# Side-chain swaps in a nanobody against a phosphohexomutase domain protein

The target was a bacterial alpha-D-phosphohexomutase C-terminal domain-containing protein.

Target sequence: MVKELTEYYRNKFKIIDIDGVRLVLDDGWGLVRASNTQPVLVLRFEAETEGALERIQSMVNEDLDRIMKEYA

Starting nanobody, numbered sequentially rather than by an antibody scheme: QVQLVESGGGLVQPGGSLRLSCAASGFTFSYNDYGWYRQAPGKQRELVARFYIDGRTYYADSVKGRFTISGDNAKNTVYLQMNSLKPEDTAVYYCNARPTIYDLRGYKGNYWGQGTQVTVSS

Co-folded model of the target and the binder:
């Protein structure tokens, strides 16, 4: 899942793919990583404003939801 | 059997108040952010408020200062306190759970409640 999301974003955003995928945007960032100890993906987000935070999280949620349903 | 069950809707006069509740069951409450959305006839569903599990909140401009979202982790419940209601607030209100921790053993997507009707009319 993280690899598929990484390749989806590679040509759309500035990314850092060292530990999961981190999207680097002008007004915030998002991180999706696999847990080392549990079968879960953990998402983290920070943004300059409440509106940017909601926008970035919603975008990543929608993309991840779509990818997970394709591989389910 | 994941469920989000909304309650607290009804008919109120303009200027009145309602408190909506969304009870969550069948999944780990702390794995999600929670939102209230609304949909009026002929309109697209819109986000009204978000309760982030880390305590942050978001409000649409149309409800800022009038609506307050809150969570009670012990009861697995999210609330929307709606004050100074206007006819424009008339809609079906839906609870949403949006994952921030995605459980790979049984992912089913975002969760939505059935909705509760709010009508603001003289």
């Amino acid at each position: 899942m993280v690899k598929e999301l990484t390749e989806y974003y590679r040509n759309k955003f500035k990314i850092i793919d060292i530990d999961g995928v981190r999207l680097v945007l002008d007004d915030g960032w998002g991180l999706v990583r696999a847990s080392n100890t549990q079968p879960v993906l953990v998402l983290r987000f920070e943004a300059e404003t409440e509106g940017a935070l909601e926008r970035i999280q919603s975008m990543v949620n929608e993309d991840l939801d779509r990818i997970m349903k394709e591989y389910a | 059997q994941v469920q989000l069950v909304e309650s607290g809707g009804g008919l109120v006069q303009p200027g009145g108040s309602l408190r909506l509740s969304c009870a969550a069951s069948g999944f780990t409450f702390s794995y999600n952010d929670y939102g209230w959305y609304r949909q009026a006839p002929g309109k697209q569903r819109e986000l009204v408020a978000r309760f982030y599990i880390d305590g942050r909140t978001y409000y649409a401009d149309s409800v800022k200062g009038r609506f307050t979202i809150s969570g009670d982790n012990a009861k697995n419940t999210v609330y929307l306190q709606m004050n100074s209601l206007k006819p424009e607030d008339t809609a079906v209100y839906y609870c949403n759970a949006r994952p921030t921790i995605y459980d790979l053993r049984g992912y089913k997507g975002n969760y939505w409640g059935q909705g509760t009707q709010v009508t603001v009319s003289s």

All structures and binding effects here were computed, not measured, and may be mistaken.

## Step 1: Y102R

In the binder's CDR3, Y102 paired its backbone with target L41, rested against L41, L43, L64 and M68, and hydrogen-bonded to N61. Swapping it for arginine greatly reduced predicted binding. No reliable pose emerged, probably because a charged group suited this hydrophobic patch poorly, and the starting design was kept.

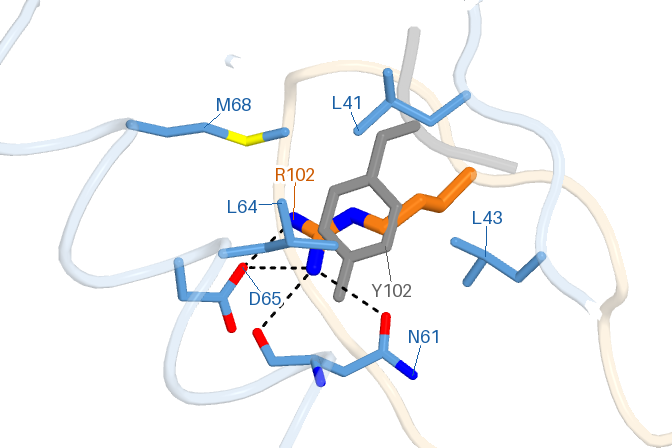
Y102R near target L41, L43, L64 and M68, with the old side chain gray, the new one orange and target residues blue. Here and below, any dashes link polar atoms that lie close in one sampled model; the text follows the consensus of the predictions, so the two can differ.

## Step 2: R56W, T100H and L104W

R56 in CDR2 formed a salt bridge with target E46 and touched L53. In CDR3, T100 and L104 made backbone hydrogen bonds to target L43 and P39, respectively, and L104 also lay against P39, V40 and L41. Predicted binding was sharply reduced by the three swaps. The variant could not be placed with confidence; the rings may have crowded the interface, but no single swap could be blamed.

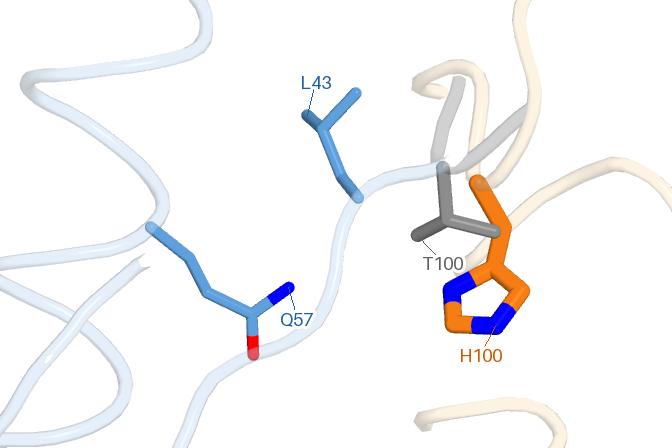
T100H, overlaid on the earlier pose, beside target L43 and Q57.

## Step 3: D103N

CDR3 residue D103 only grazed target P39 and V40. With neutral asparagine in its place, predicted binding was reduced. The pose became uncertain, a result that such marginal contacts did not explain.

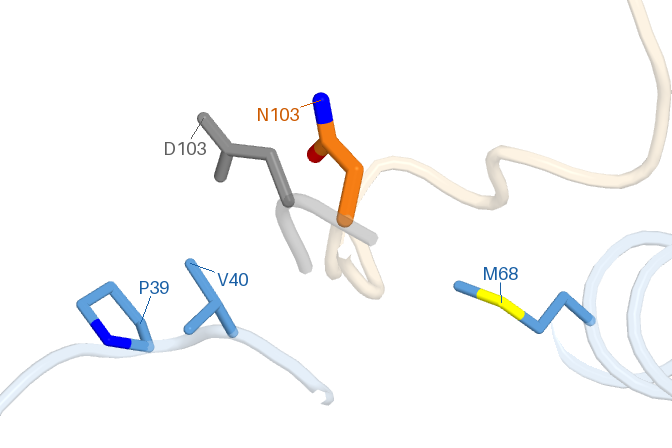
D103N, overlaid on the earlier pose, with target P39, V40 and M68.

## Step 4: P99W, T100L and I101M

These swaps covered consecutive CDR3 residues: P99 brushed target L43 and N61, T100 paired with the backbone of L43, and I101 leaned on V40. Together they strongly reduced predicted binding. No dependable pose was found. Larger side chains may have disturbed the pairing with the target's strand, though their separate effects were unknown.

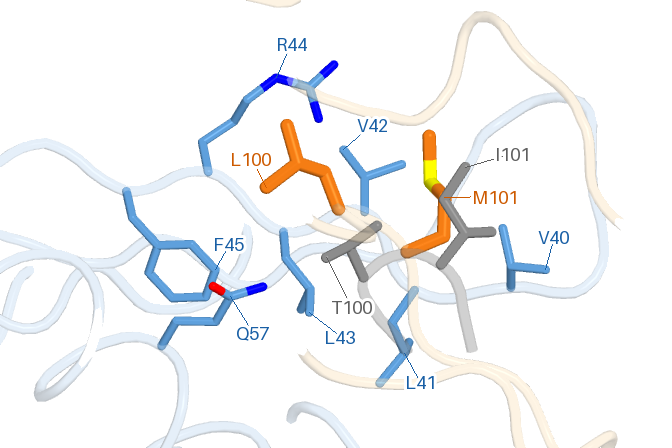
T100L and I101M along target residues V40 to F45.

## Step 5: T100V

Binder T100, backbone-bonded to target L43, was replaced by valine, which exchanged a hydroxyl for a methyl group. Predicted binding improved, and this became the best design so far. The backbone bond persisted and the residue gained no new contact. Valine plausibly preserved the branched, strand-favoring shape of threonine while better suiting the nonpolar L43.

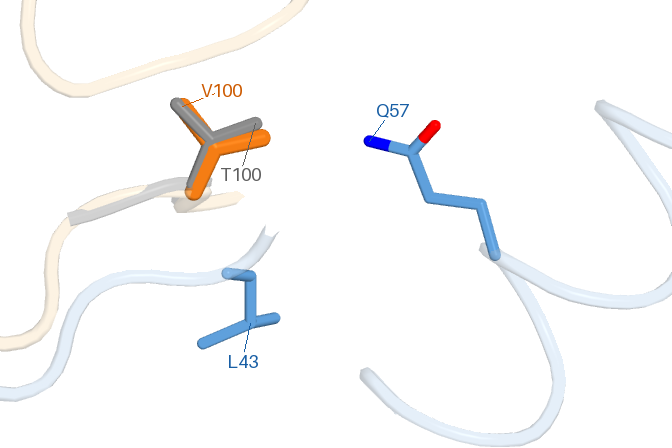
T100V beside target L43 and Q57.

## Step 6: L104P

In the T100V design, CDR3 residue L104 touched target P39, V40, L41 and M68 and shared a backbone hydrogen bond with P39. Proline here left predicted binding much reduced. It only skimmed target D65 and M68, and the binder shifted, losing the salt bridge from its R50 to target E54 and bringing its R56 near the like-charged target R44. Proline lacks an amide hydrogen and restricts the backbone, which probably undid the pairing.

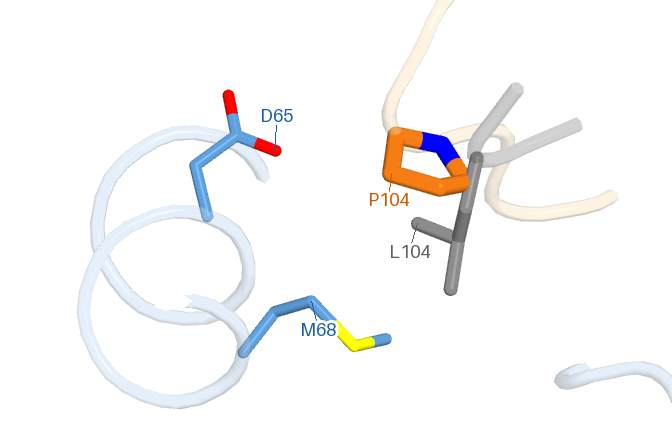
L104P near target D65 and M68, with the old binder laid onto the new pose.

## Step 7: G109Y

G109 in CDR3 made only glancing contact with target D65 and K69. When it became tyrosine, predicted binding was greatly reduced. The new ring lay against D65, while binder Y107 lost both its hydrogen bond and its packing with that residue. The added bulk seemed to have displaced an existing interaction.

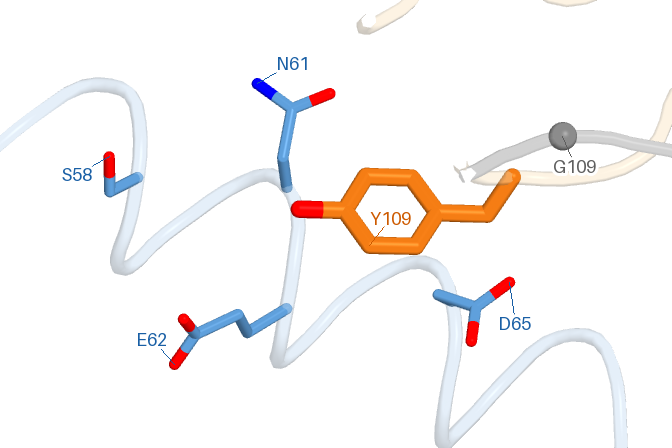
G109Y with target S58, N61, E62 and D65.

## Step 8: R56H

In the best design so far, R56 of CDR2 formed a salt bridge with target E46 and hydrogen-bonded to the backbone of F45. The swap to histidine reduced predicted binding severely and left no trustworthy pose. Shorter and mostly uncharged, histidine probably could not replace either interaction.

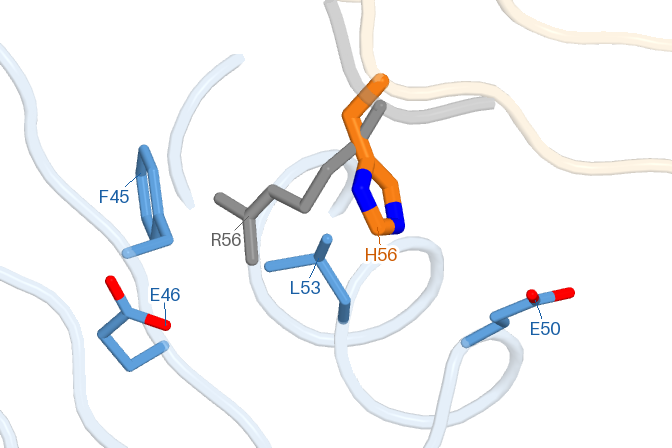
R56H, overlaid on the earlier pose, with target F45, E46, E50 and L53.

## Step 9: R50Y, P99D and V100L

R50 in CDR2 supplied a salt bridge to target E54. In CDR3, P99 lightly touched target L43 and N61, and V100 paired with the L43 backbone. The combination brought a large reduction in predicted binding, and the pose was unresolved. Removing a positive charge and adding a negative one near an acidic helix may have contributed, as may losing valine's shape.

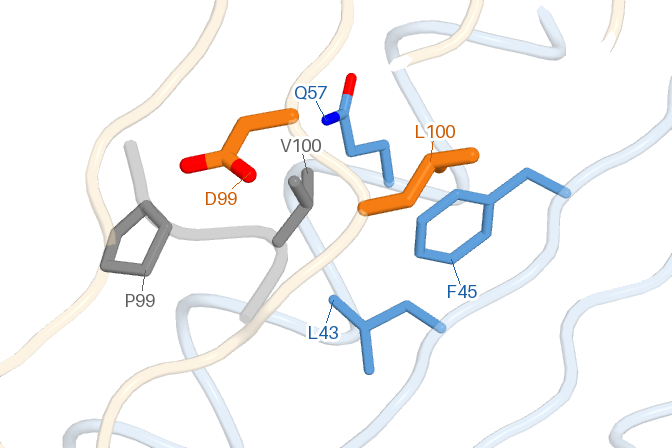
V100L and P99D near target L43, F45 and Q57.

## Step 10: T57A, Y102T and R105H

T57 in CDR2 scarcely reached target E50. In CDR3, Y102 covered the target's hydrophobic patch and R105 rested on P39. Predicted binding was greatly reduced after these swaps, with no credible placement of the binder. Loss of the aromatic ring was a plausible cause, consistent with step 1, although this variant did not isolate it.

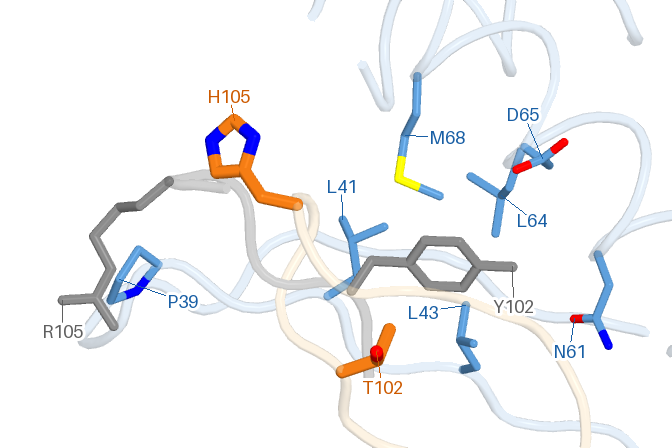
Y102T and R105H with target P39, L41, L43, L64 and M68.

## Step 11: R98L, P99A and Y107P

Within CDR3, R98 formed a salt bridge with target E54, hydrogen-bonded to S58 and lay against Q57 and N61. Binder P99 grazed target L43 and N61, while Y107 touched target D65 and M68 and hydrogen-bonded to D65. The three swaps improved predicted binding and were carried forward with T100V.

L98 lay against target Q57, S58 and N61, with its backbone bonded to Q57. The backbone of A99 bonded to both Q57 and N61, and P107 made no lasting contact. Target E54 lost its salt bridges but gained a hydrogen bond from framework Y37. Freeing a backbone amide at position 99 may have helped the loop settle against the helix, but the gain could be credited only to the set.

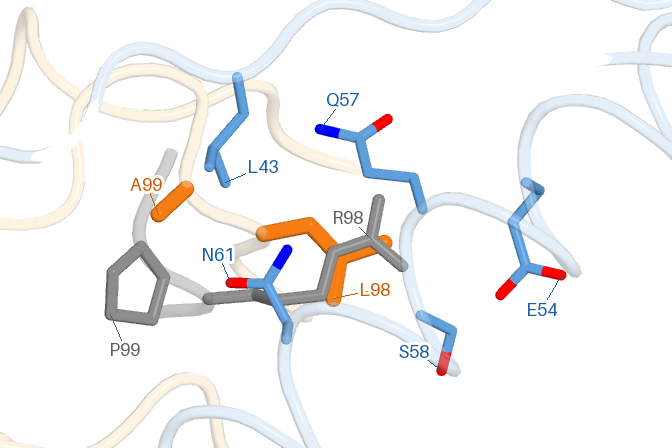
R98L and P99A with target E54, Q57, S58 and N61.

## Step 12: K108E

This swap reversed the charge of CDR3 residue K108, which had rested against target M68. Predicted binding was improved, so E108 joined the best design so far. It lay against target D65, and binder N110 gained a hydrogen bond to target E62, although L98, Y102 and L104 in the binder each lost some packing. Glutamate beside aspartate offered no obvious attraction, so the benefit may have come indirectly from a resettled loop.

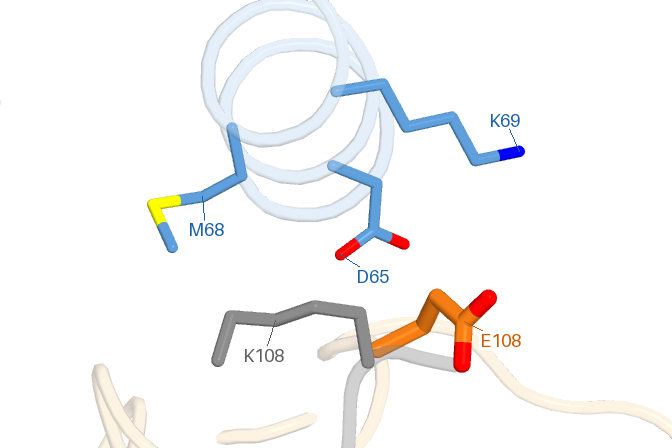
K108E near target D65, M68 and K69.

## Step 13: L98D, G109S and N110H

In CDR3, L98 contacted target Q57 and S58, and the backbones of G109 and N110 bonded to target D65. N110 also touched and hydrogen-bonded to target E62. Changing all three reduced predicted binding substantially.

D98 still touched Q57 but lost its backbone bond there and its contact with S58, and binder Y102 came away from target L43. S109 added hydrogen bonds to target N61 and D65, while H110 retained bonds to E62 and D65. The extra polar contacts apparently did not offset the losses.

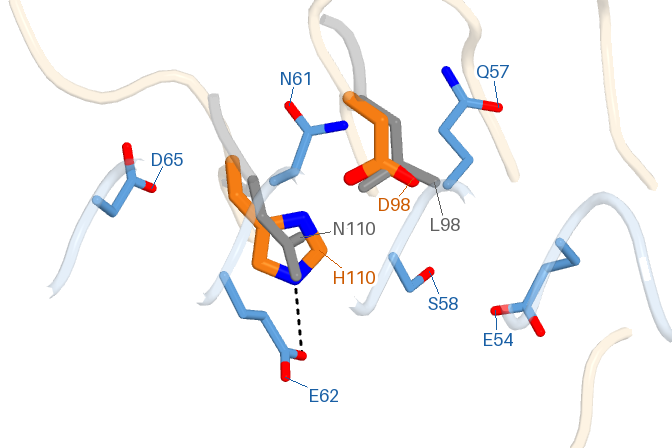
N110H and L98D with target Q57, S58, N61, E62 and D65.

## Step 14: N110S

Binder N110, which engaged target E62 and bonded through its backbone to D65, was shortened to serine. The result was reduced predicted binding. S110 kept the backbone bond but lost E62, suggesting that serine lacked the necessary reach.

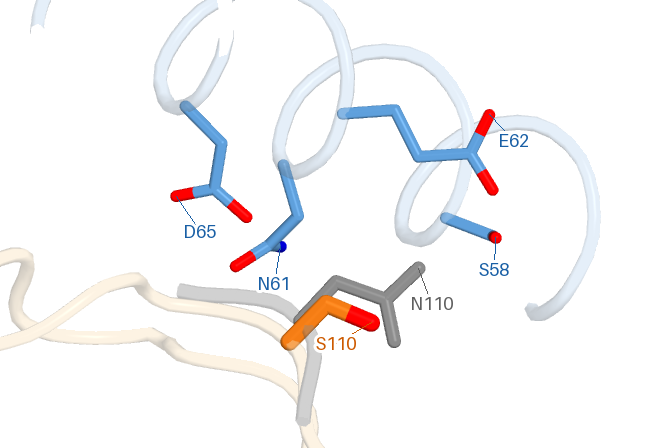
N110S beside target N61, E62 and D65.

## Step 15: L98D

Aspartate was introduced alone at binder L98, which lay against target Q57 and S58 and was backbone-bonded to Q57. Predicted binding was heavily reduced. The binder moved, leaving D98 in faint contact with target R44 and breaking the bond from N110 to target E62. Since arginine and leucine had both been accommodated here, a short, negative side chain was probably a poor match for the acidic helix.

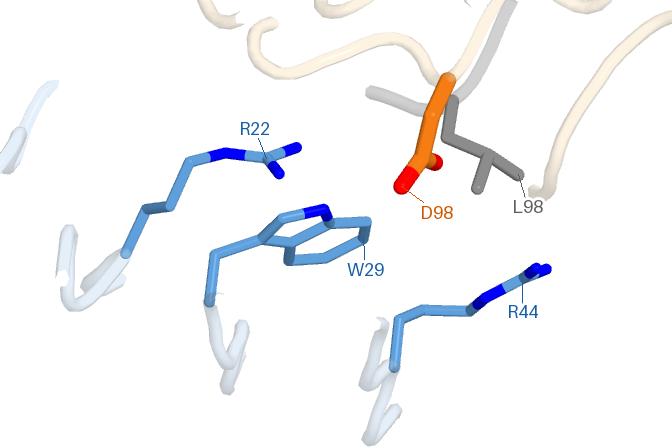
L98D near target R22, W29 and R44, with the old binder laid onto the new pose.

## Step 16: G109R

Arginine replaced binder G109, whose backbone had hydrogen-bonded to target D65. This greatly reduced predicted binding. R109 formed a salt bridge with D65 and hydrogen bonds to N61, but the pose shifted. Binder Y37 lost target E54 to new bonds from R50 and Y52, and R50 gave up its bond to target Q57. Tyrosine, serine (among other swaps) and arginine had all added contacts here in poorer designs, suggesting that glycine's small size or flexibility mattered more.

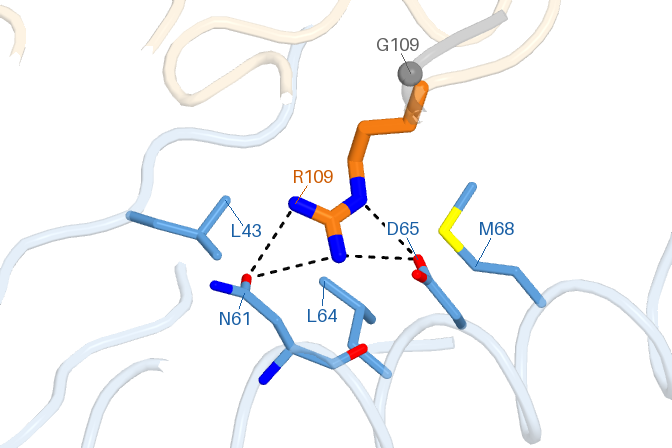
G109R near target N61, L64, D65 and M68, with the old binder laid onto the new pose.

## The design with R98L, P99A, T100V, Y107P and K108E

The best design overall came from step 12. Its predicted binding was greatly improved over the start, and its interface was modelled with confidence.

Final sequence: QVQLVESGGGLVQPGGSLRLSCAASGFTFSYNDYGWYRQAPGKQRELVARFYIDGRTYYADSVKGRFTISGDNAKNTVYLQMNSLKPEDTAVYYCNALAVIYDLRGPEGNYWGQGTQVTVSS

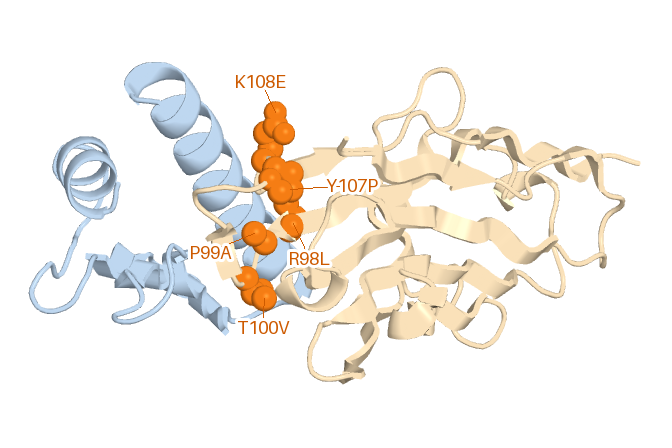
The whole final complex, with the target pale blue, the binder pale orange and side chains that differ from the start as orange spheres.

## What the predictions favored

The predictions favored a CDR3 that paired its backbone with target L43, L41 and P39 through binder positions 100, 102 and 104. The preferred side chains were a compact, nonpolar valine at 100, tyrosine at 102 over target L43, L64 and M68, and leucine at 104 against P39 to L41.

Along the target's helix, they favored binder L98 and A99, introduced together with P107, for backbone bonds to target Q57 and N61. Beside target E62 and D65, the preferred binder residues were glutamate at 108, glycine at 109 and, at 110, an asparagine long enough to reach E62. Arginine was preferred to histidine at binder position 56, although its salt bridge was not among the final contacts.

The swaps to avoid were arginine at 102, proline at 104, aspartate at 98, bulky residues at 109 and, for unclear reasons, asparagine at 103. New hydrogen bonds or salt bridges did not by themselves improve predicted binding, and every variant that shifted to a new pose fared much worse.